Biochemist: The target is a redoxin domain-containing protein from Brevibacillus, possibly just one domain of it: MRVIQALYKYALPSTDGVRVSCGELLRDANGLVLVSFPFAFTETSEQALAWFRDHYSQFAEKNYRVVGLSVENVFTLKALREKLHLPYHLHSDANREVSRSLGILLPEVAGVRDVTDCSVLFVDRLRHIRRWTYGGGASDFERIQRELVKSEWVSA

The starting design is a 68-residue minibinder: SLADEITVPKLEKHILEVMALLKSGKMSKEGGIDAYQEIMAGIDKLPNSMTERLLEMSEELKKVIEAQ

Computed backbone of the complex, before any changes:
């Protein structure tokens, strides 16, 4: 199976109460921003999710859909979304169906195997994927923003 | 299923038609992107065992769209 096809075949539980695939999200969007993180409630994960919250309007103006992605169950993700007051939803890949195909699983983190890594992915309307890893500091997200917001993925 | 078996050649024909329209200039790049999304939505509904050729053809379609 092609890596990108898994994004579209698997509908994941969403914090809005339904199951949804990336194909469904992109039907009306210019692109999909996936914010991958390993665990709810860690400082690094909360910083990443909060950064995209605080800059959400810039992505919404471009009709980019922002979604968080983690192997955490959807009930944990609902609590995380509530805590951070996120204007976007989180998707639960507890069965690793999408994350394994994307190649974004770390072998083990804090005693847990196959955990979603710290990365941002962008999926465009032609199903091209770009990926950036993040660690710490706002500079990672500022660089990613420059690439996403100012990039021309429509040919010149 | 029988519906799936009928769908495969319809999608193959659709891909070829869209590529021809793009190459001749009768379809815009944006029209090509819209058609690609419809074609891929159709492919997404098929069993994985039936999609290998369609996915190869869809990659060629992407190249034609990008060349516009």
């Amino acid at each position: 199976m092609r890596v990108i096809q898994a994004l579209y075949k698997y509908a994941l539980p969403s914090t809005d109460g339904v199951r949804v695939s990336c194909g469904e999200l992109l039907r009306d969007a210019n692109g999909l921003v996936l914010v991958s993180f390993p665990f709810a409630f860690t400082e690094t994960s909360e910083q990443a999710l909060a950064w995209f919250r605080d800059h959400y309007s810039q992505f919404a103006e471009k009709n980019y859909r922002v979604v968080g992605l983690s192997v955490e169950n959807v009930f944990t993700l609902k609590a995380l979304r509530e805590k951070l007051h996120l204007p976007y939803h989180l998707h639960s890949d507890a069965n690793r169906e999408v994350s394994r195909s994307l190649g974004i699983l770390l072998p083990e983190v804090a005693g847990v195997r196959d955990v979603t890594d710290c990365s941002v992915l962008f999926v465009d309307r032609l199903r091209h994927i770009r990926r950036w890893t993040y660690g710490g500091g706002a500079s990672d997200f500022e660089r990613i923003q420059r690439e996403l917001v100012k990039s021309e993925w429509v040919s010149a | 299923s029988l519906a799936d078996e009928i769908t495969v050649p319809k999608l193959e024909k659709h891909i070829l038609e869209v590529m021809a329209l793009l190459k001749s200039g009768k379809m815009s790049k944006e029209g090509g992107i819209d058609a690609y999304q419809e074609i891929m939505a159709g492919i997404d509904k098929l069993p994985n065992s039936m999609t290998e050729r369609l996915l190869e053809m869809s990659e060629e379609l992407k190249k034609v769209i990008e060349a516009q």

Where do they meet?

Structural biologist: The target's site includes helical residues such as Gln5, Tyr8, Lys9 and Arg27, a loop carrying Arg125 and Leu126, and a strand with Arg127 and His128. It is rich in positive charge, and the binder faces it with helices 2 and 3. The structures and effects on binding are all a model's informed guesses, and none is measured. Each variant is compared with the template, meaning the best design so far.

Biochemist: Binder Leu55, in helix 3, rests against target Arg2. Suppose someone swaps in L55Y. Is that an upgrade for binding?

Structural biologist: Yes, a large predicted upgrade, and this becomes the template. Tyr55 packs against target Gln5. A broad ring with a polar tip probably suits that polar surface better than leucine does.

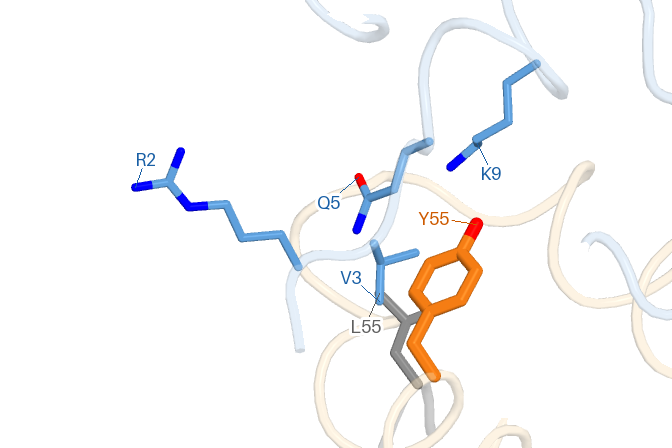
L55Y near target Arg2, Gln5 and Lys9, with the old side chain gray, the new one orange and target residues blue. These views use one predicted model apiece and draw its polar contacts as dashes; the text goes by what most predictions agree on, which may be fewer bonds.

Biochemist: In helix 2, binder Met40 packs against target Arg127, while Asp44 pairs with that arginine and touches target Lys9. In helix 3, Lys62 lies against target Leu126 and hydrogen-bonds to its backbone. Which direction does binding move with M40E, D44T and K62P?

Structural biologist: Sharply downward, in the prediction. Glu40 takes over the salt bridge, but the binder shifts, losing hydrogen bonds to target Lys9 and the Leu126 backbone. Proline cannot donate a hydrogen bond and tends to distort helices, so it is a suspect, though not a proven one.

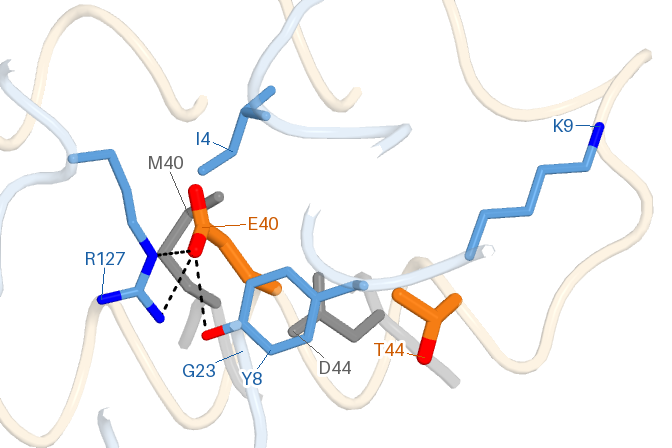
M40E and D44T with target Ile4, Tyr8, Lys9 and Arg127.

Biochemist: Binder Asp34 and Tyr36, in helix 2, make a salt bridge to target Arg125 and a hydrogen bond to the target's Leu126 backbone, respectively. Glu66, in helix 3, hydrogen-bonds to target His128. Can you help me understand how D34N, Y36F and E66V affect recognition?

Structural biologist: Predicted recognition improves, so the template takes all three. Asn34 only grazes target Arg125, Phe36 keeps the ring's packing against target Leu126, and Val66 meets target Trp153. Nonpolar contact may be worth more here than the surrendered polar bonds, but no edit can claim the credit alone.

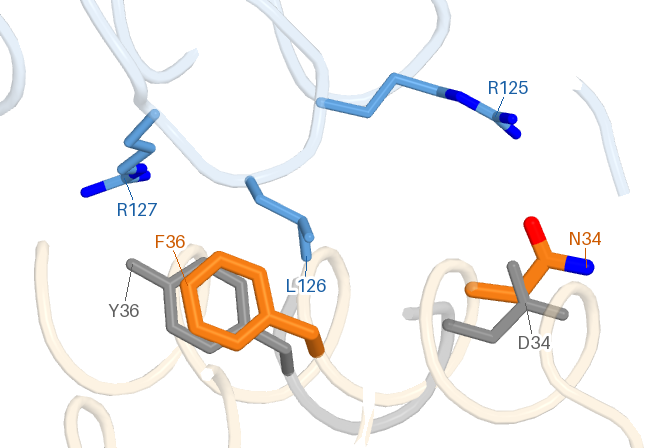
Y36F and D34N with target Arg125, Leu126 and Arg127.

Biochemist: Binder Met40 and Asp44 still engage target Arg127, and Val66 touches target Trp153. What is your verdict on M40D, D44E and V66Y: help, hindrance or neither?

Structural biologist: A major hindrance, by prediction. The model cannot place the binder reliably, so there are no new contacts to interpret. Acids might look attractive beside arginine, but aspartate lacks methionine's long packing surface, which may be part of the cost.

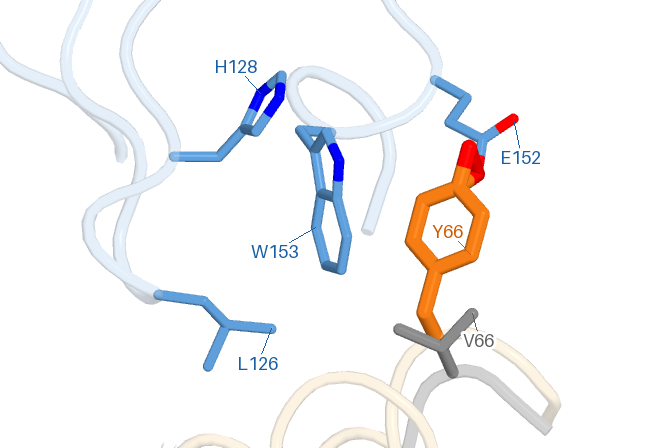
V66Y with target Leu126, His128 and Trp153.

Biochemist: Binder Ile33, in helix 2, lies against target Arg125 and Leu126. Glu56, in helix 3, brushes target Arg2, and Lys62 contacts target Leu126 and His128. Would I33R, E56K and K62G be an upgrade?

Structural biologist: No, a steep predicted downgrade, with no dependable binding geometry. Two edits put positive charge near target arginines, while glycine removes a contacting side chain and can loosen a helix. Any of these could contribute.

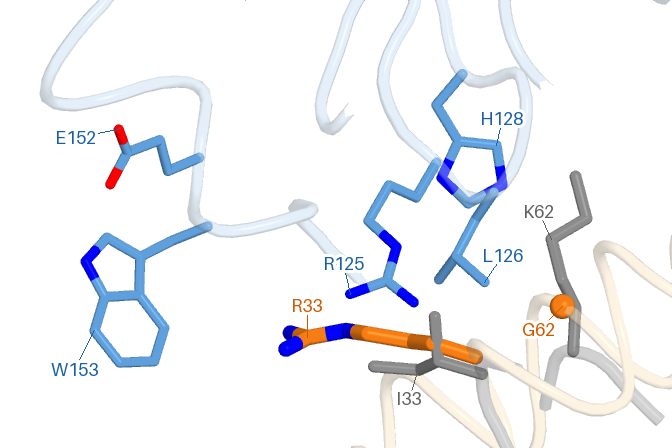
I33R and K62G with target Arg125, Leu126 and His128.

Biochemist: Binder Glu59, in helix 3, has no consistent target contact in the template. Which way does binding go with E59F?

Structural biologist: Far downward, the model predicts. Phe59 reaches target Met1, but binder Lys62 loses its hydrogen bond, Asp44 leaves target Lys9, and Val66 leaves target Trp153. Accommodating the ring may pull the binder away from more useful contacts.

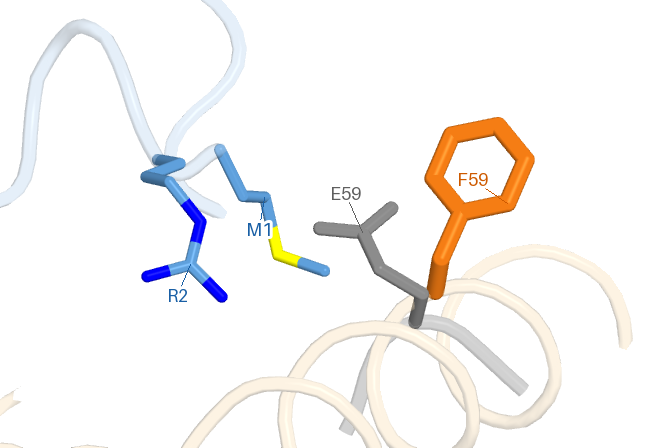
E59F with target Met1 and Arg2.

Biochemist: In helix 2, binder Gln37 hydrogen-bonds to the target's Leu26 backbone and packs against its Arg125, while Lys45 has no regular partner. Lys62 holds target Leu126. What do Q37R, K45A and K62Q do to recognition?

Structural biologist: Predicted recognition suffers badly. Arg37 hydrogen-bonds to the backbone of target Leu26, Arg27 and Ala29, but brings its charge close to target Arg125. Ala45 stays uninvolved, Gln62 keeps the hydrogen bond without the packing, and Ile33 loses target Leu126. Repulsion and poorer packing plausibly outweigh the added bonds.

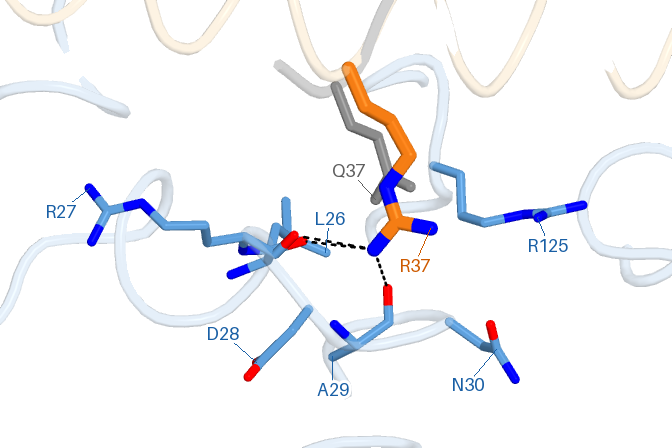
Q37R with target Leu26, Arg27, Ala29 and Arg125.

Biochemist: Binder Glu30, in helix 2, forms a salt bridge with target Arg125, and Ile33 and Lys62 both touch target Leu126. Are E30D, I33K and K62R a help or a hindrance?

Structural biologist: A severe predicted hindrance, leaving the binder's placement uncertain. Two edits preserve charge but alter reach or shape, and Lys33 puts a cation where a hydrocarbon met target Arg125. Their effects cannot be separated.

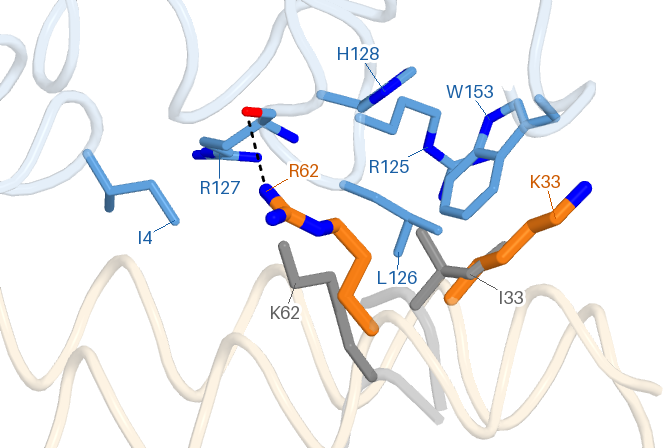
K62R and I33K with target Arg125, Leu126 and His128.

Biochemist: Binder Phe36 packs against target Leu126, Gln37 against target Arg125, and Tyr55 against target Arg2 and Gln5. Suppose we have F36L, Q37W and Y55H. An upgrade?

Structural biologist: No, a large downgrade in the model, which finds no convincing arrangement. Two packing side chains shrink while position 37 grows much bulkier, so the surfaces may no longer match.

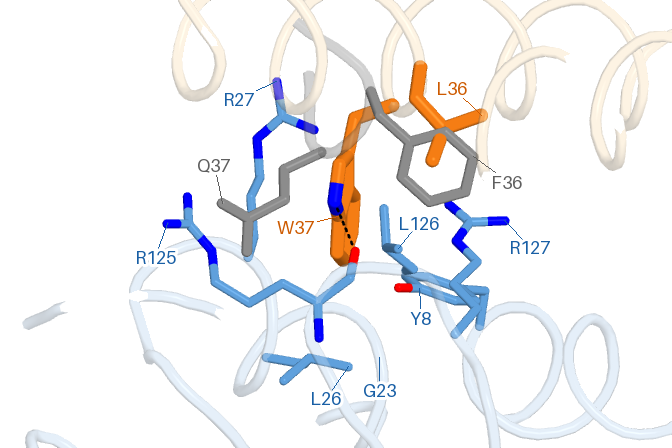
Q37W and F36L with target Leu26, Arg27, Arg125 and Leu126.

Biochemist: Binder Glu30 pairs with target Arg125, and Lys62 bonds to the target's Leu126 backbone. Where does binding head with E30Y and K62Y?

Structural biologist: Steeply downward, as predicted, again without a trustworthy complex. Tyrosine cannot replace glutamate's salt bridge, and its ring is less adaptable than lysine's chain. Every variant so far that replaces Lys62 fares much worse, though always alongside other edits.

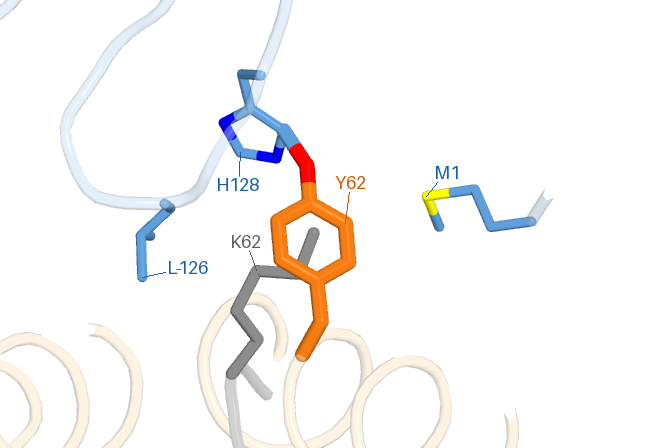
K62Y with target Met1, Leu126 and His128.

Biochemist: Binder His14, in helix 1, makes no lasting target contact, and Gln37 touches target Leu26 and Arg125. How does recognition respond to H14M and Q37V?

Structural biologist: It is predicted to improve, and both edits enter the template. Met14 also lacks a steady contact. Val37 packs against target Arg27, and binder Glu38 gains a salt bridge to that arginine. A compact nonpolar side chain may suit arginine's hydrocarbon stem while leaving its charged tip accessible.

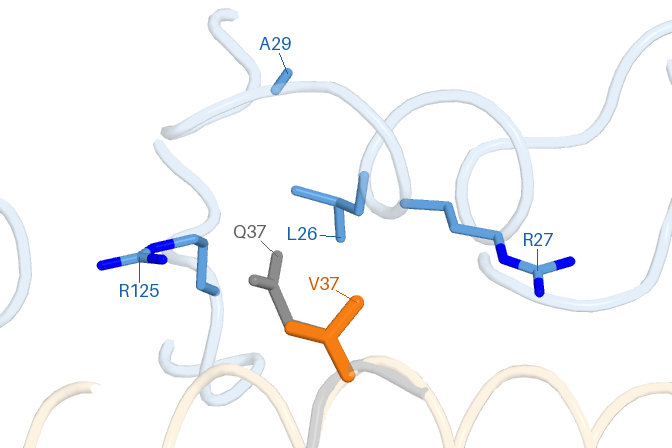
Q37V with target Leu26, Arg27, Ala29 and Arg125.

Biochemist: Binder Val37 now rests on target Arg27, while Ser58, in helix 3, has no steady partner. Your verdict on V37Q with S58A?

Structural biologist: A hindrance to predicted binding. Gln37 hydrogen-bonds to target Arg125 and the backbone of target Leu26 and Ala29, while Ala58 adds no contact. Those bonds apparently fail to repay the lost packing on target Arg27.

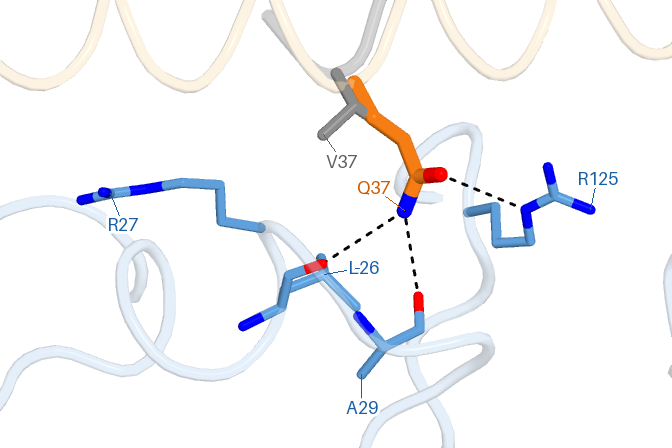
V37Q with target Leu26, Arg27, Ala29 and Arg125.

Biochemist: Would V37Q alone, replacing the valine that lies against target Arg27, be an upgrade?

Structural biologist: No, a predicted downgrade. Gln37 returns to target Leu26 and Arg125, and binder Asn34 loses a hydrogen bond it makes to that arginine in the template. This isolates position 37: valine is favored over glutamine, perhaps because polar groups must shed water to form their bonds.

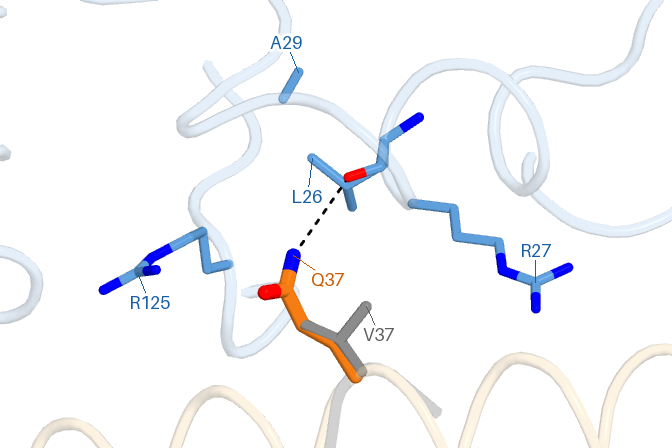
V37Q beside target Leu26, Arg27 and Arg125.

Biochemist: Binder Ala41, in helix 2, joins Val37 against target Arg27, and Ser58 has no partner. Which direction does binding take with V37Q, A41D and S58A?

Structural biologist: Strongly downward, according to the model. Asp41 forms a salt bridge with target Arg27, but binder Glu38 loses its own. Gln37 moves to target Arg125, Ala58 stays uninvolved, and binder Leu46 loses its backbone hydrogen bond to target Lys9. Disturbing both the Arg27 and Lys9 contacts may explain the size of the drop.

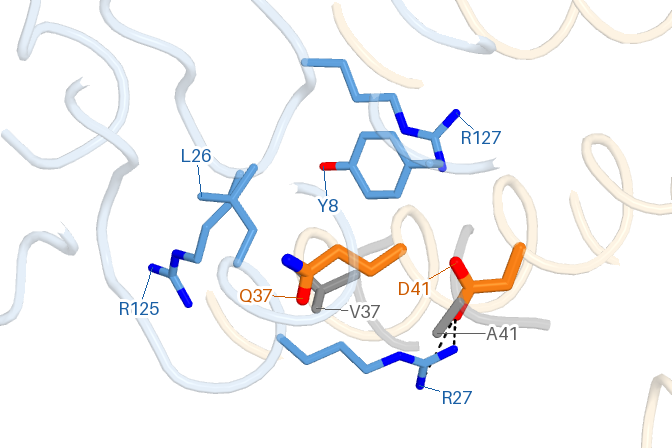
V37Q and A41D with target Leu26, Arg27 and Arg125.

Biochemist: Take binder Val37 and Ala41 again, both on target Arg27, plus Glu56, currently without a steady contact. What happens to recognition with V37Q, A41D and E56D?

Structural biologist: It suffers in the prediction. Gln37 lies against target Arg125, Asp56 pairs with target Arg2, and Asp41 pairs with target Arg27 as Glu38 lets go. The new salt bridges seemingly cannot compensate for the template's arrangement around that arginine.

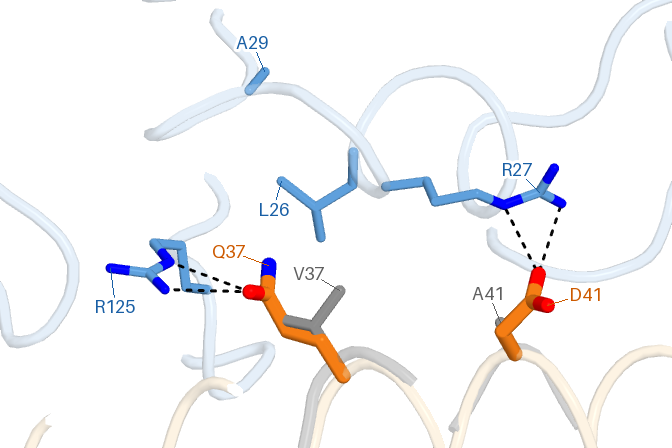
V37Q and A41D beside target Leu26, Arg27, Ala29 and Arg125.

Biochemist: And A41D by itself, where the binder's alanine touches target Arg27: help, hindrance or neither?

Structural biologist: A predicted hindrance. Asp41 gains the salt bridge and binder Glu38 loses it, as in both other variants with this edit. The two acids appear to compete for one arginine, so the edit merely swaps partners and gives up a small nonpolar contact.

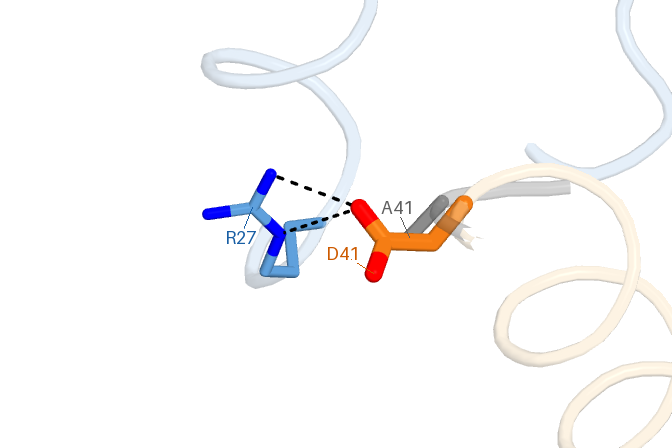
A41D with target Arg27.

Biochemist: Which design comes out best overall?

Structural biologist: The template carrying H14M, D34N, Y36F, Q37V, L55Y and E66V. Its interface is confidently modelled, and its predicted binding is far better than the starting design's: SLADEITVPKLEKMILEVMALLKSGKMSKEGGINAFVEIMAGIDKLPNSMTERLYEMSEELKKVIVAQ

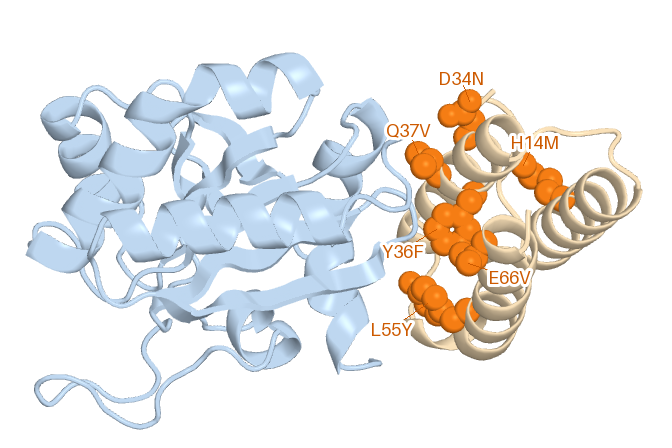
The whole final complex, with the target pale blue, the binder pale orange and side chains that differ from the start as orange spheres.

Biochemist: So what does this target want from a binder?

Structural biologist: The predictions favor nonpolar packing with well-placed acids. Binder Ile33, Phe36 and Ile65 gather around target Leu126, and Lys62 both packs there and bonds to its backbone. Each of the site's three arginines gets an acid and nonpolar company: binder Glu30 and Ile33 for target Arg125, which Asn34 also hydrogen-bonds; Asp44 and Met40 for target Arg127; and Glu38 with compact Val37 and Ala41 for target Arg27. Binder Asn48 and the Leu46 backbone hydrogen-bond to target Lys9, and Tyr55 lays a ring against target Gln5.

Single edits give the firmest advice: tyrosine over leucine at binder position 55, valine over glutamine at 37, no aspartate at 41 and no phenylalanine at 59. More tentatively, since the edits come in groups, the predictions argue against replacing Glu30, Met40, Asp44 or Lys62, and against positive charge at 33 or 37.